Antibody Fv variants against DicC

The binder covers a largely helical face of DicC, a DNA-binding transcriptional regulator from Enterobacterales, where aromatic and leucine side chains lie among charged residues and neighbouring loops. All structures and binding effects here are computed, not measured.

Target sequence: MKKTEVLAHFSGTSATGKALGISKSTVSLWGEKVPWQYALLISEITGGSLKFSRADYSERFGFLSSTTTAK

Starting Fv: VH: QVQLVQSGAEVKKPGASVKVSCKGSGYNSFFLILHWVRQAPGQRLEWIGEILRVDGEAKYNQKFKGRVTLTVDISASTAYMELSSLRSEDTAVYYCARDQLVFELLDSYDIWGQGTLVTVSS VL: DVVMTQSPLSLPVTPGEPASISCRSSQSLLDSYGDNQLNWYLQKPGQSPQLLIYGASNRASGVPDRFSGSGSGTDFTLKISRVEAEDVGVYYCMQNLYGPLTFGQGTKVEIK

Here is the predicted structure of the unmutated complex.
């Protein structure tokens, strides 16, 4: 989930912070990619308009399990 | 106040299955990630897996080799962990835990169920 | 899997004195945002675990300021500035950067 897309959705850093219940400083400190914790929240509160993708966060969510794909 | 209430203790024989429930109660029973963790007697905490609300998909510790299934019934505010082909080393207390994603203006804490003792013995 | 190693495994303390617990990870826990994905939990006798510290250094809601976390990368420390009787239990570090999530062995803190 790209920060630029999130800021565009909420109309800026301050509006994004207000929507998420966090400071605009915290939003400002995000890099190009939104932290996965906030990406999950944003996907939920936007009803999927901004989508969470496991592929964007493969270190944390991309490992294989016995119920999805064997390695 | 949000609580996670788990089903009661179970005694099983080797080779059987167990299904542990975890019910959210109180207001704000919402979760983004629900974890399952176990603790064998005298041992460290061990992560079993997680299920994400966003896609309803689970990820598992490979240690369990497809013996575990995590599911959620959103309308009932209840999650389930089923562990099959039980062995004596599966004797443990099993916990569900809601991952409270950290937000500066919200309480930064997790919520754990009370634990469910599963005993596997012949 | 990321191996988490705690020391000491047993820590007898006198009330009012400081305590320090070390946690090492087999891989760096520093994510691409500059945040360490390392949590500390306390499991009091007969209770479920509870979160103390997240992101290596941030106290969870309701956690007294006598608890502090520090460290970065592979080496982390939990400090209790003045141990109280209610602080007894087993302390765990946990990493949440890489799946599967993994815990340290635990450090049992008890009053001597």
């Amino acid at each position: 989930m790209k920060k630029t897309e999130v800021l565009a959705h909420f109309s800026g850093t301050s509006a994004t912070g207000k929507a998420l219940g966090i400071s605009k400083s915290t939003v400002s400190l995000w890099g190009e990619k939104v932290p996965w914790q906030y990406a999950l929240l944003i996907s939920e509160i936007t009803g999927g308009s901004l989508k969470f993708s496991r592929a964007d966060y493969s270190e944390r969510f991309g490992f294989l399990s016995s119920t999805t794909t064997a390695k | 106040q949000v609580q996670l209430v788990q089903s009661g203790a179970e005694v099983k024989k080797p080779g059987a299955s167990v299904k542990v429930s975890c019910k959210g109660s109180g207001y704000n029973s919402f979760f983004l990630i629900l974890h399952w963790v176990r603790q064998a007697p005298g041992q460290r905490l061990e992560w079993i897996g997680e299920i994400l609300r966003v896609d309803g998909e689970a990820k598992y510790n490979q240690k369990f080799k497809g013996r575990v299934t995590l599911t959620v019934d959103i309308s009932a505010s209840t999650a389930y962990m089923e562990l099959s082909s039980l062995r004596s080393e599966d004797t443990a207390v099993y916990y569900c835990a809601r991952d409270q994603l950290v937000f500066e203006l919200l309480d930064s804490y997790d919520i754990w169920g009370q634990g469910t003792l599963v005993t596997v013995s012949s | 899997d990321v191996v988490m190693t705690q020391s000491p495994l047993s820590l007898p303390v006198t009330p009012g004195e400081p305590a320090s617990i070390s946690c090492r990870s087999s891989q760096s826990l520093l994510d691409s945002y500059g945040d360490n994905q390392l949590n500390w939990y306390l499991q009091k006798p007969g209770q479920s675990p509870q979160l103390l510290i997240y992101g290596a250094s941030n106290r969870a809601s309701g956690v007294p300021d006598r608890f502090s976390g520090s460290g970065s990368g592979t080496d982390f420390t939990l400090k209790i500035s003045r141990v109280e009787a209610e602080d007894v239990g087993v302390y765990y570090c946990m990493q949440n950067l890489y799946g599967p999530l993994t815990f340290g062995q635990g450090t049992k803190v008890e009053i001597k």

Numbering is sequential along each chain, not by an antibody scheme. Binder residues are marked heavy or light, and unmarked residues are the target's. The baseline is the best design so far.

1. The heavy F103L, light N96Q variant is a better predicted binder than the start and becomes the baseline. In CDR-H3, heavy Phe103 rests against Ile22, Tyr38 and Leu41, whereas leucine finds no lasting partner. Light Gln96 keeps the backbone hydrogen bond to Arg60. These contacts do not explain the gain.

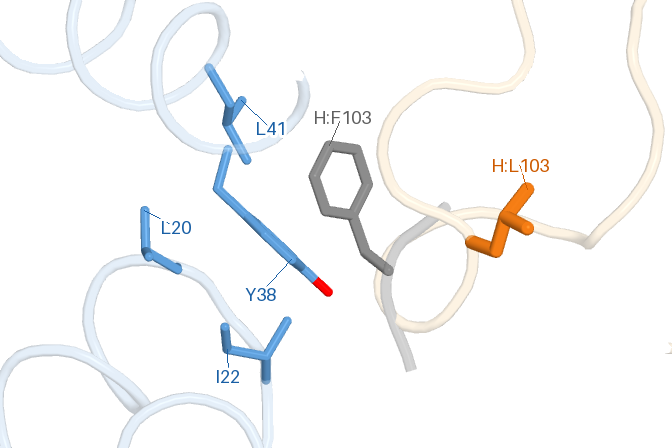
Heavy F103L, old side chain gray and new orange, with target Leu20, Ile22, Tyr38 and Leu41 in blue. Dashes in these pictures mark polar contacts in a single prediction; the text goes by what most predictions agree on, which may be fewer bonds.

2. With heavy L32D and R53I, modelled binding is far weaker than the baseline's. Heavy Leu32 in CDR-H1 lies against Leu40, Leu41 and Glu44, and heavy Arg53 in CDR-H2 forms a salt bridge with Glu44. The variant cannot be placed reliably, but adding an acid near Glu44 while removing its positive partner is plausibly costly.

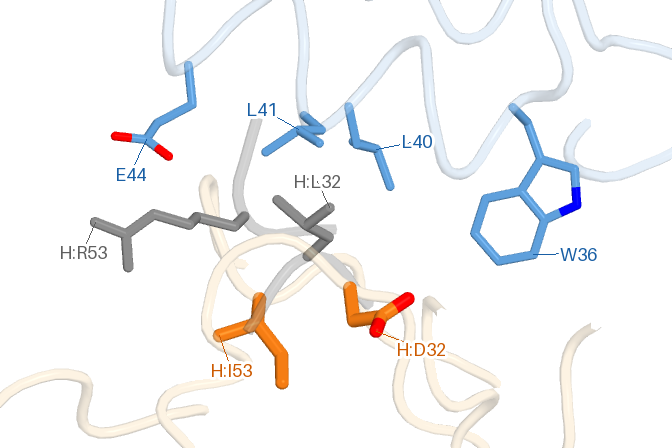
Heavy L32D and R53I with target Trp36, Leu40, Leu41 and Glu44.

3. The prediction for heavy D99E is reduced binding. This CDR-H3 aspartate has no stable target contact, and the longer glutamate only grazes Trp36, leaving the loss unexplained.

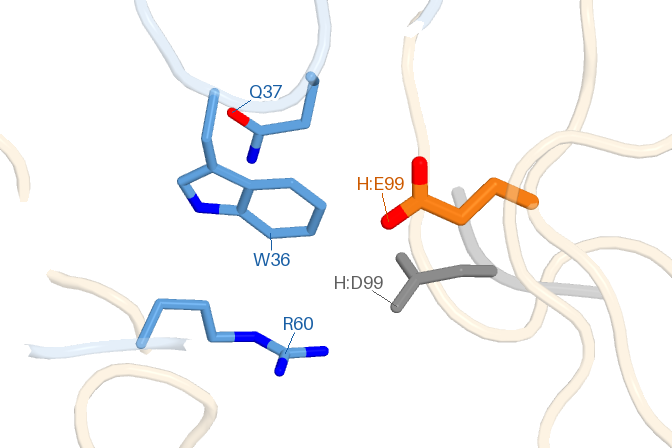
Heavy D99E with target Trp36, Gln37 and Arg60.

4. Heavy D110L improves computed binding and is carried forward. Neither side chain makes steady contact with DicC, but heavy Leu106 now meets Pro35 and Tyr38 and forms a backbone hydrogen bond to Gln37. The mutation may act indirectly, by changing how CDR-H3 sits.

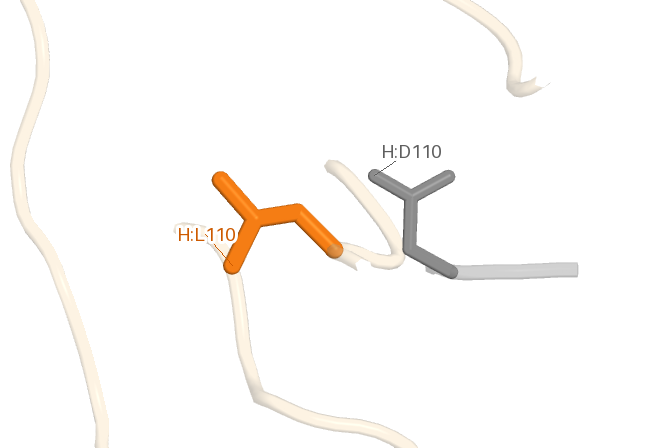
Heavy D110L, the old binder overlaid on the new pose, with no target residue close enough to draw.

5. Heavy D99E with light Q96N is predicted to stabilize binding, and both are kept. Heavy Glu99 now forms a salt bridge with Arg60, where aspartate only brushed Trp36. The restored light Asn96 stays marginally near Arg60, and heavy Leu32 loses Leu40 and Leu41. The contrast with trial 3 suggests that glutamate's value depends on its surroundings, perhaps heavy Leu110 or light Asn96.

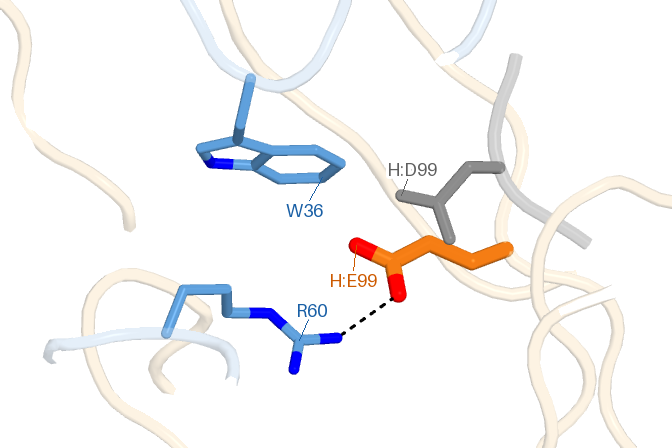
Heavy D99E with target Trp36 and Arg60.

6. For predicted binding, heavy G56R makes little difference and is not kept. The CDR-H2 glycine has no steady partner, and arginine merely skims the target's terminal Ala70 and Lys71.

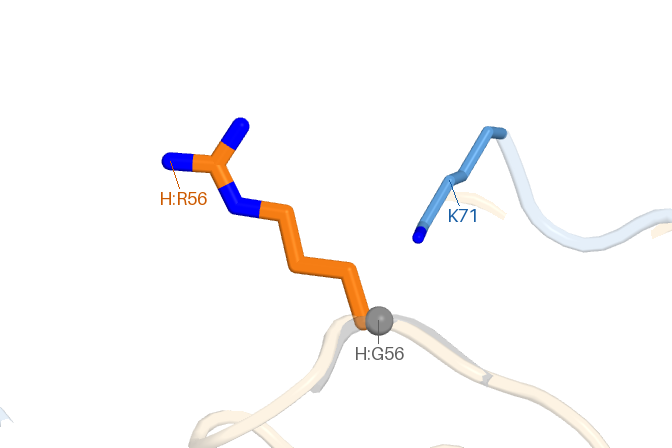
Heavy G56R with target Lys71.

7. The heavy H35R, light L101D variant is a worse predicted binder than the baseline. Both original residues sit at the fringe of Arg60. Light Asp101 gains a salt bridge to it, but heavy Arg35 brings a positive charge close by, and that repulsion may outweigh the new pairing.

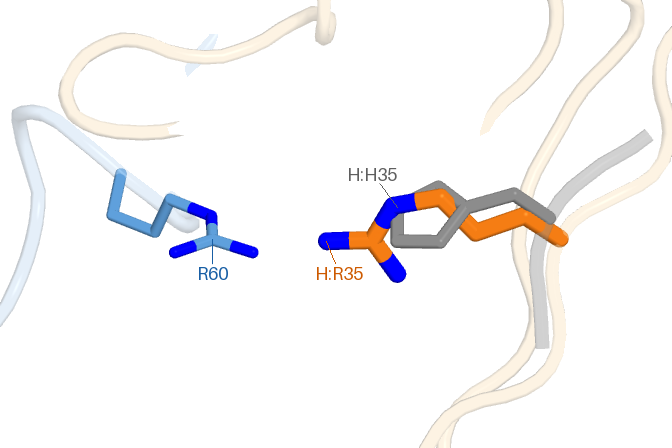
Heavy H35R with target Arg60.

8. With heavy L52D, R53K and L103Y, computed binding is far weaker. Heavy Asp52 pairs with Arg54 and meets Leu40, but gives up leucine's contacts with Phe52 and Phe61. Heavy Lys53 preserves the Glu44 salt bridge, while heavy Tyr103 loses Gln37 and Tyr38 and only grazes Gly21. Lost nonpolar packing is a likely cause, though no mutation is isolated.

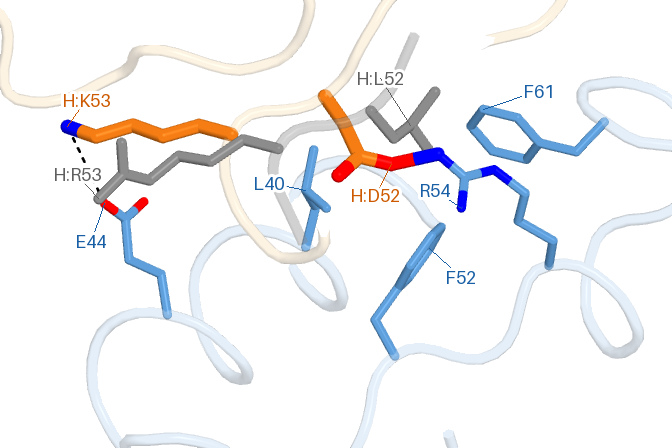
Heavy L52D and R53K with target Leu40, Glu44, Phe52, Arg54 and Phe61.

9. The prediction for heavy K59H, L103W and D107N is reduced binding. Heavy Lys59 hydrogen-bonds to the backbone of Phe61 and Phe63, whereas histidine bonds to Arg54. Heavy Trp103 reaches Leu41 but drops the backbone bond to Tyr38, and heavy residue 107 remains peripheral to Gln37. The lost backbone bonds may matter more than the added contacts.

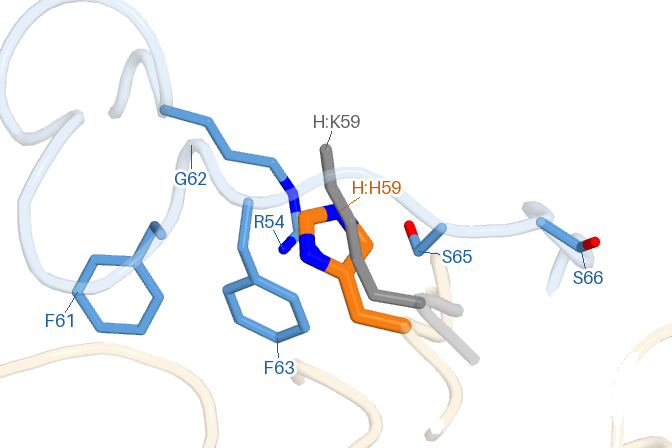
Heavy K59H with target Arg54, Phe61, Phe63 and Ser65.

10. Under heavy H35Y, modelled binding deteriorates. Tyrosine turns histidine's faint contact with Arg60 into a hydrogen bond, but heavy Glu99 loses its salt bridge to that residue. The larger ring may displace a better partner.

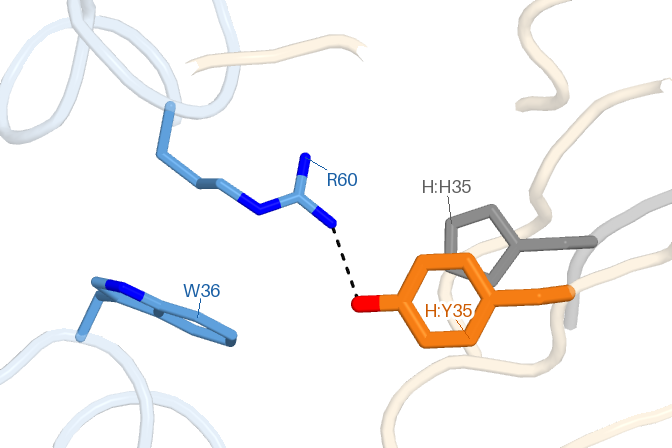
Heavy H35Y with target Trp36 and Arg60.

11. Light P100M with L101R is predicted to destabilize binding. In CDR-L3, light Pro100 sits against Phe63, while methionine only brushes Leu64. Heavy Trp47, Glu50 and Lys59 also lose their packing with Phe63, and light Arg101 places a like charge beside Arg60. Either disturbance could contribute.

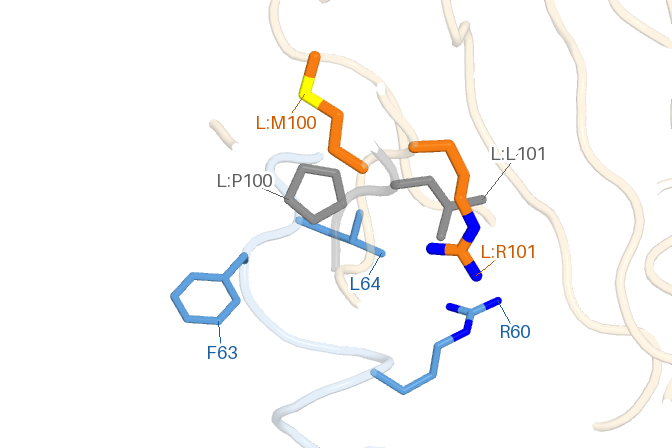
Light P100M and L101R with target Arg60, Phe63 and Leu64.

12. For predicted binding, heavy E99W and L103Q with light D35N are beneficial, and all three join the baseline. Heavy Trp99 trades the Arg60 salt bridge for packing against Trp36 and Gln37. Heavy Gln103 exchanges leucine's hold on Gln37 and Tyr38 for glancing contacts, and light residue 35 stays off the target. Aromatic packing may be the better use of heavy position 99, but the credit cannot be separated.

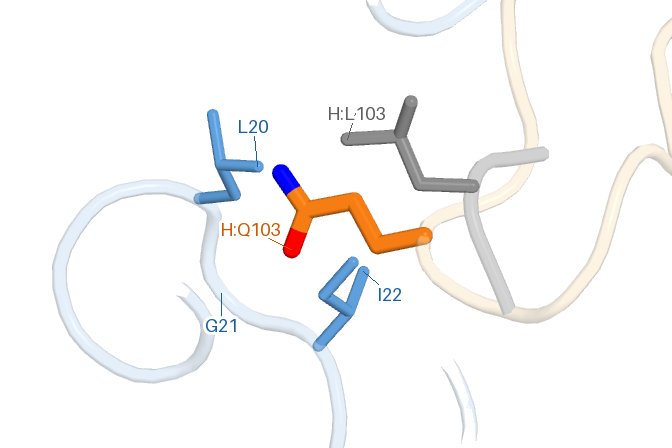
Heavy L103Q, the old binder overlaid on the new pose, with target Leu20, Gly21 and Ile22.

13. The heavy G56W variant is about as good a predicted binder as the baseline, which stays. Glycine lies just within reach of Thr69 and Ala70, whereas tryptophan bonds to Ala70 backbone to backbone and leans on Lys71. Losses elsewhere, including heavy Ile33 against Trp36 and heavy Leu52 against Phe52, may cancel the gains.

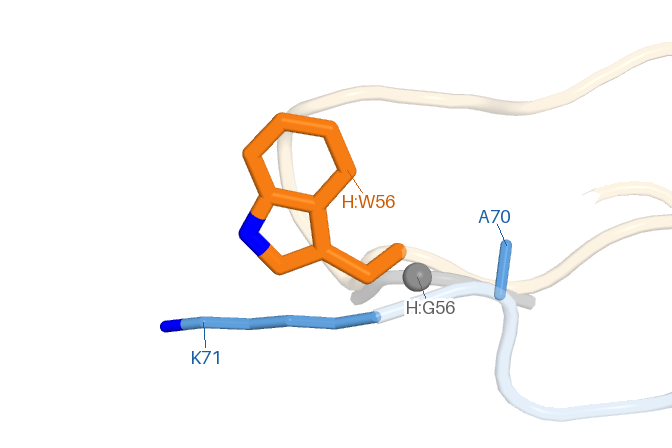
Heavy G56W with target Ala70 and Lys71.

14. With heavy R53T and L106W, modelled binding is weaker. Heavy Trp106 retains Pro35 and Tyr38 and extends to Thr26 and Trp30, but heavy Thr53 abandons Glu44. The missing salt bridge may outweigh the broader packing.

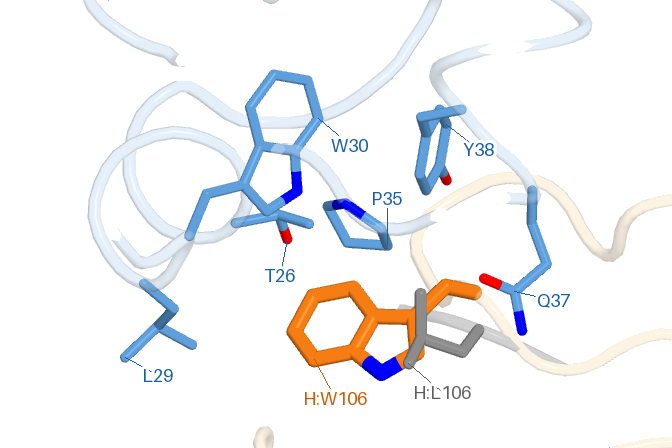
Heavy L106W with target Thr26, Trp30, Pro35, Gln37 and Tyr38.

15. The prediction for heavy W99P with light Y33N is reduced binding. Proline loses tryptophan's contacts with Trp36 and Gln37. In CDR-L1, light Tyr33 covers Leu29 and Trp30 and hydrogen-bonds to the latter, while asparagine scarcely reaches them. Removing either aromatic ring could account for the loss.

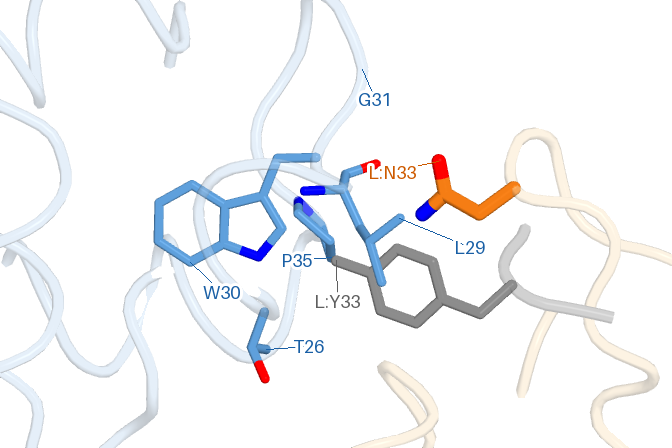
Light Y33N with target Leu29, Trp30 and Gly31.

16. Under heavy I33W and E104S, computed binding deteriorates. Heavy Trp33 keeps isoleucine's contacts with Trp36, Leu40 and Phe61 and adds Arg60. Heavy Ser104 replaces glutamate's hydrogen bond to Thr26 with a backbone bond to Tyr38. Crowding by the ring or loss of the Thr26 bond may be responsible.

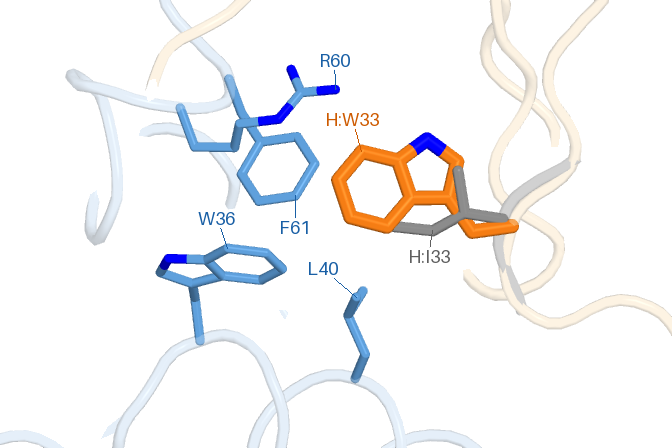
Heavy I33W with target Trp36, Leu40, Arg60 and Phe61.

17. Heavy G56R with Q103L is predicted to be roughly neutral, and the baseline stands. Heavy Arg56 loses glycine's faint contacts with the target's tail. Heavy Leu103 gains a backbone hydrogen bond to Tyr38 as heavy Leu105 loses one, which looks like an even exchange.

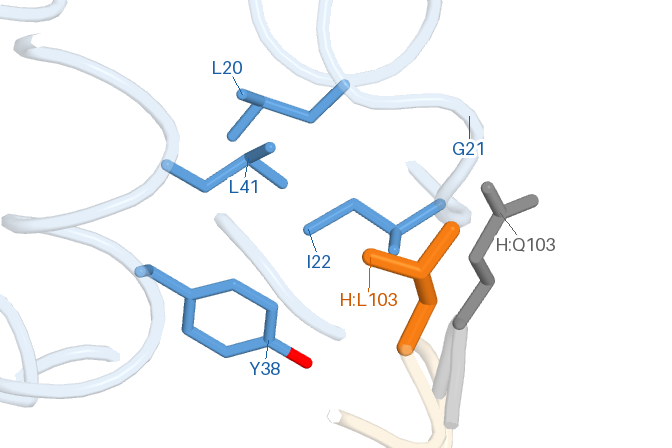
Heavy Q103L with target Leu20, Gly21, Ile22, Tyr38 and Leu41.

The best design is that of trial 12, which differs from the start by heavy D99W, F103Q and D110L and light D35N. It is predicted to bind far better than the start, and its interface is modelled with confidence.

Final Fv: VH: QVQLVQSGAEVKKPGASVKVSCKGSGYNSFFLILHWVRQAPGQRLEWIGEILRVDGEAKYNQKFKGRVTLTVDISASTAYMELSSLRSEDTAVYYCARWQLVQELLDSYLIWGQGTLVTVSS VL: DVVMTQSPLSLPVTPGEPASISCRSSQSLLDSYGNNQLNWYLQKPGQSPQLLIYGASNRASGVPDRFSGSGSGTDFTLKISRVEAEDVGVYYCMQNLYGPLTFGQGTKVEIK

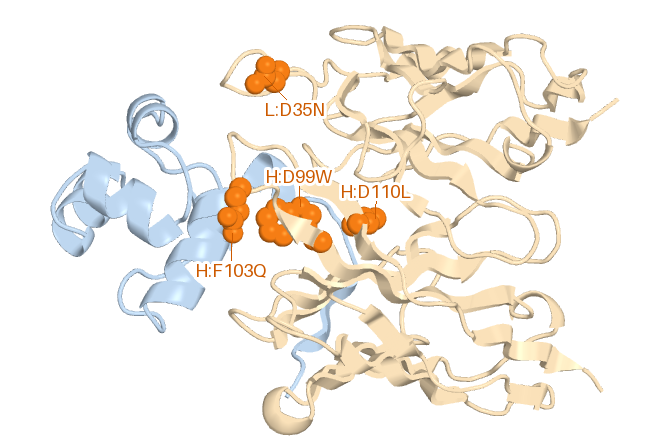
The final complex, target pale blue and binder pale orange, with side chains that differ from the start as orange spheres.

The predictions favor nonpolar cover for the target's hydrophobic face: aliphatic side chains at heavy 32, 33, 52 and 54 over Trp36, Leu40, Leu41, Phe52 and Phe61, and leucines at heavy 101 and 106 along Gln37 and Tyr38. Aromatic rings appear to suit heavy 99, beside Trp36, and light 33, beside Trp30, while light Pro100 and heavy Trp47 flank Phe63.

Around this patch they favor complementary polar groups: heavy Arg53 for Glu44, heavy Glu50 for Arg60, heavy Asp55 for Arg54, heavy Glu104 for Thr26, and heavy Lys59 for the backbone of Phe61 and Phe63. Most of these preferences rest on contacts or combined mutations. Tested alone, leucine beats aspartate at heavy 110, away from the interface, and larger residues at heavy 56 add little.

The predictions argue against acids at heavy 32 or 52, arginine near Arg60, tyrosine at heavy 35, and bulkier side chains whose new contacts come at the expense of existing salt bridges or hydrogen bonds.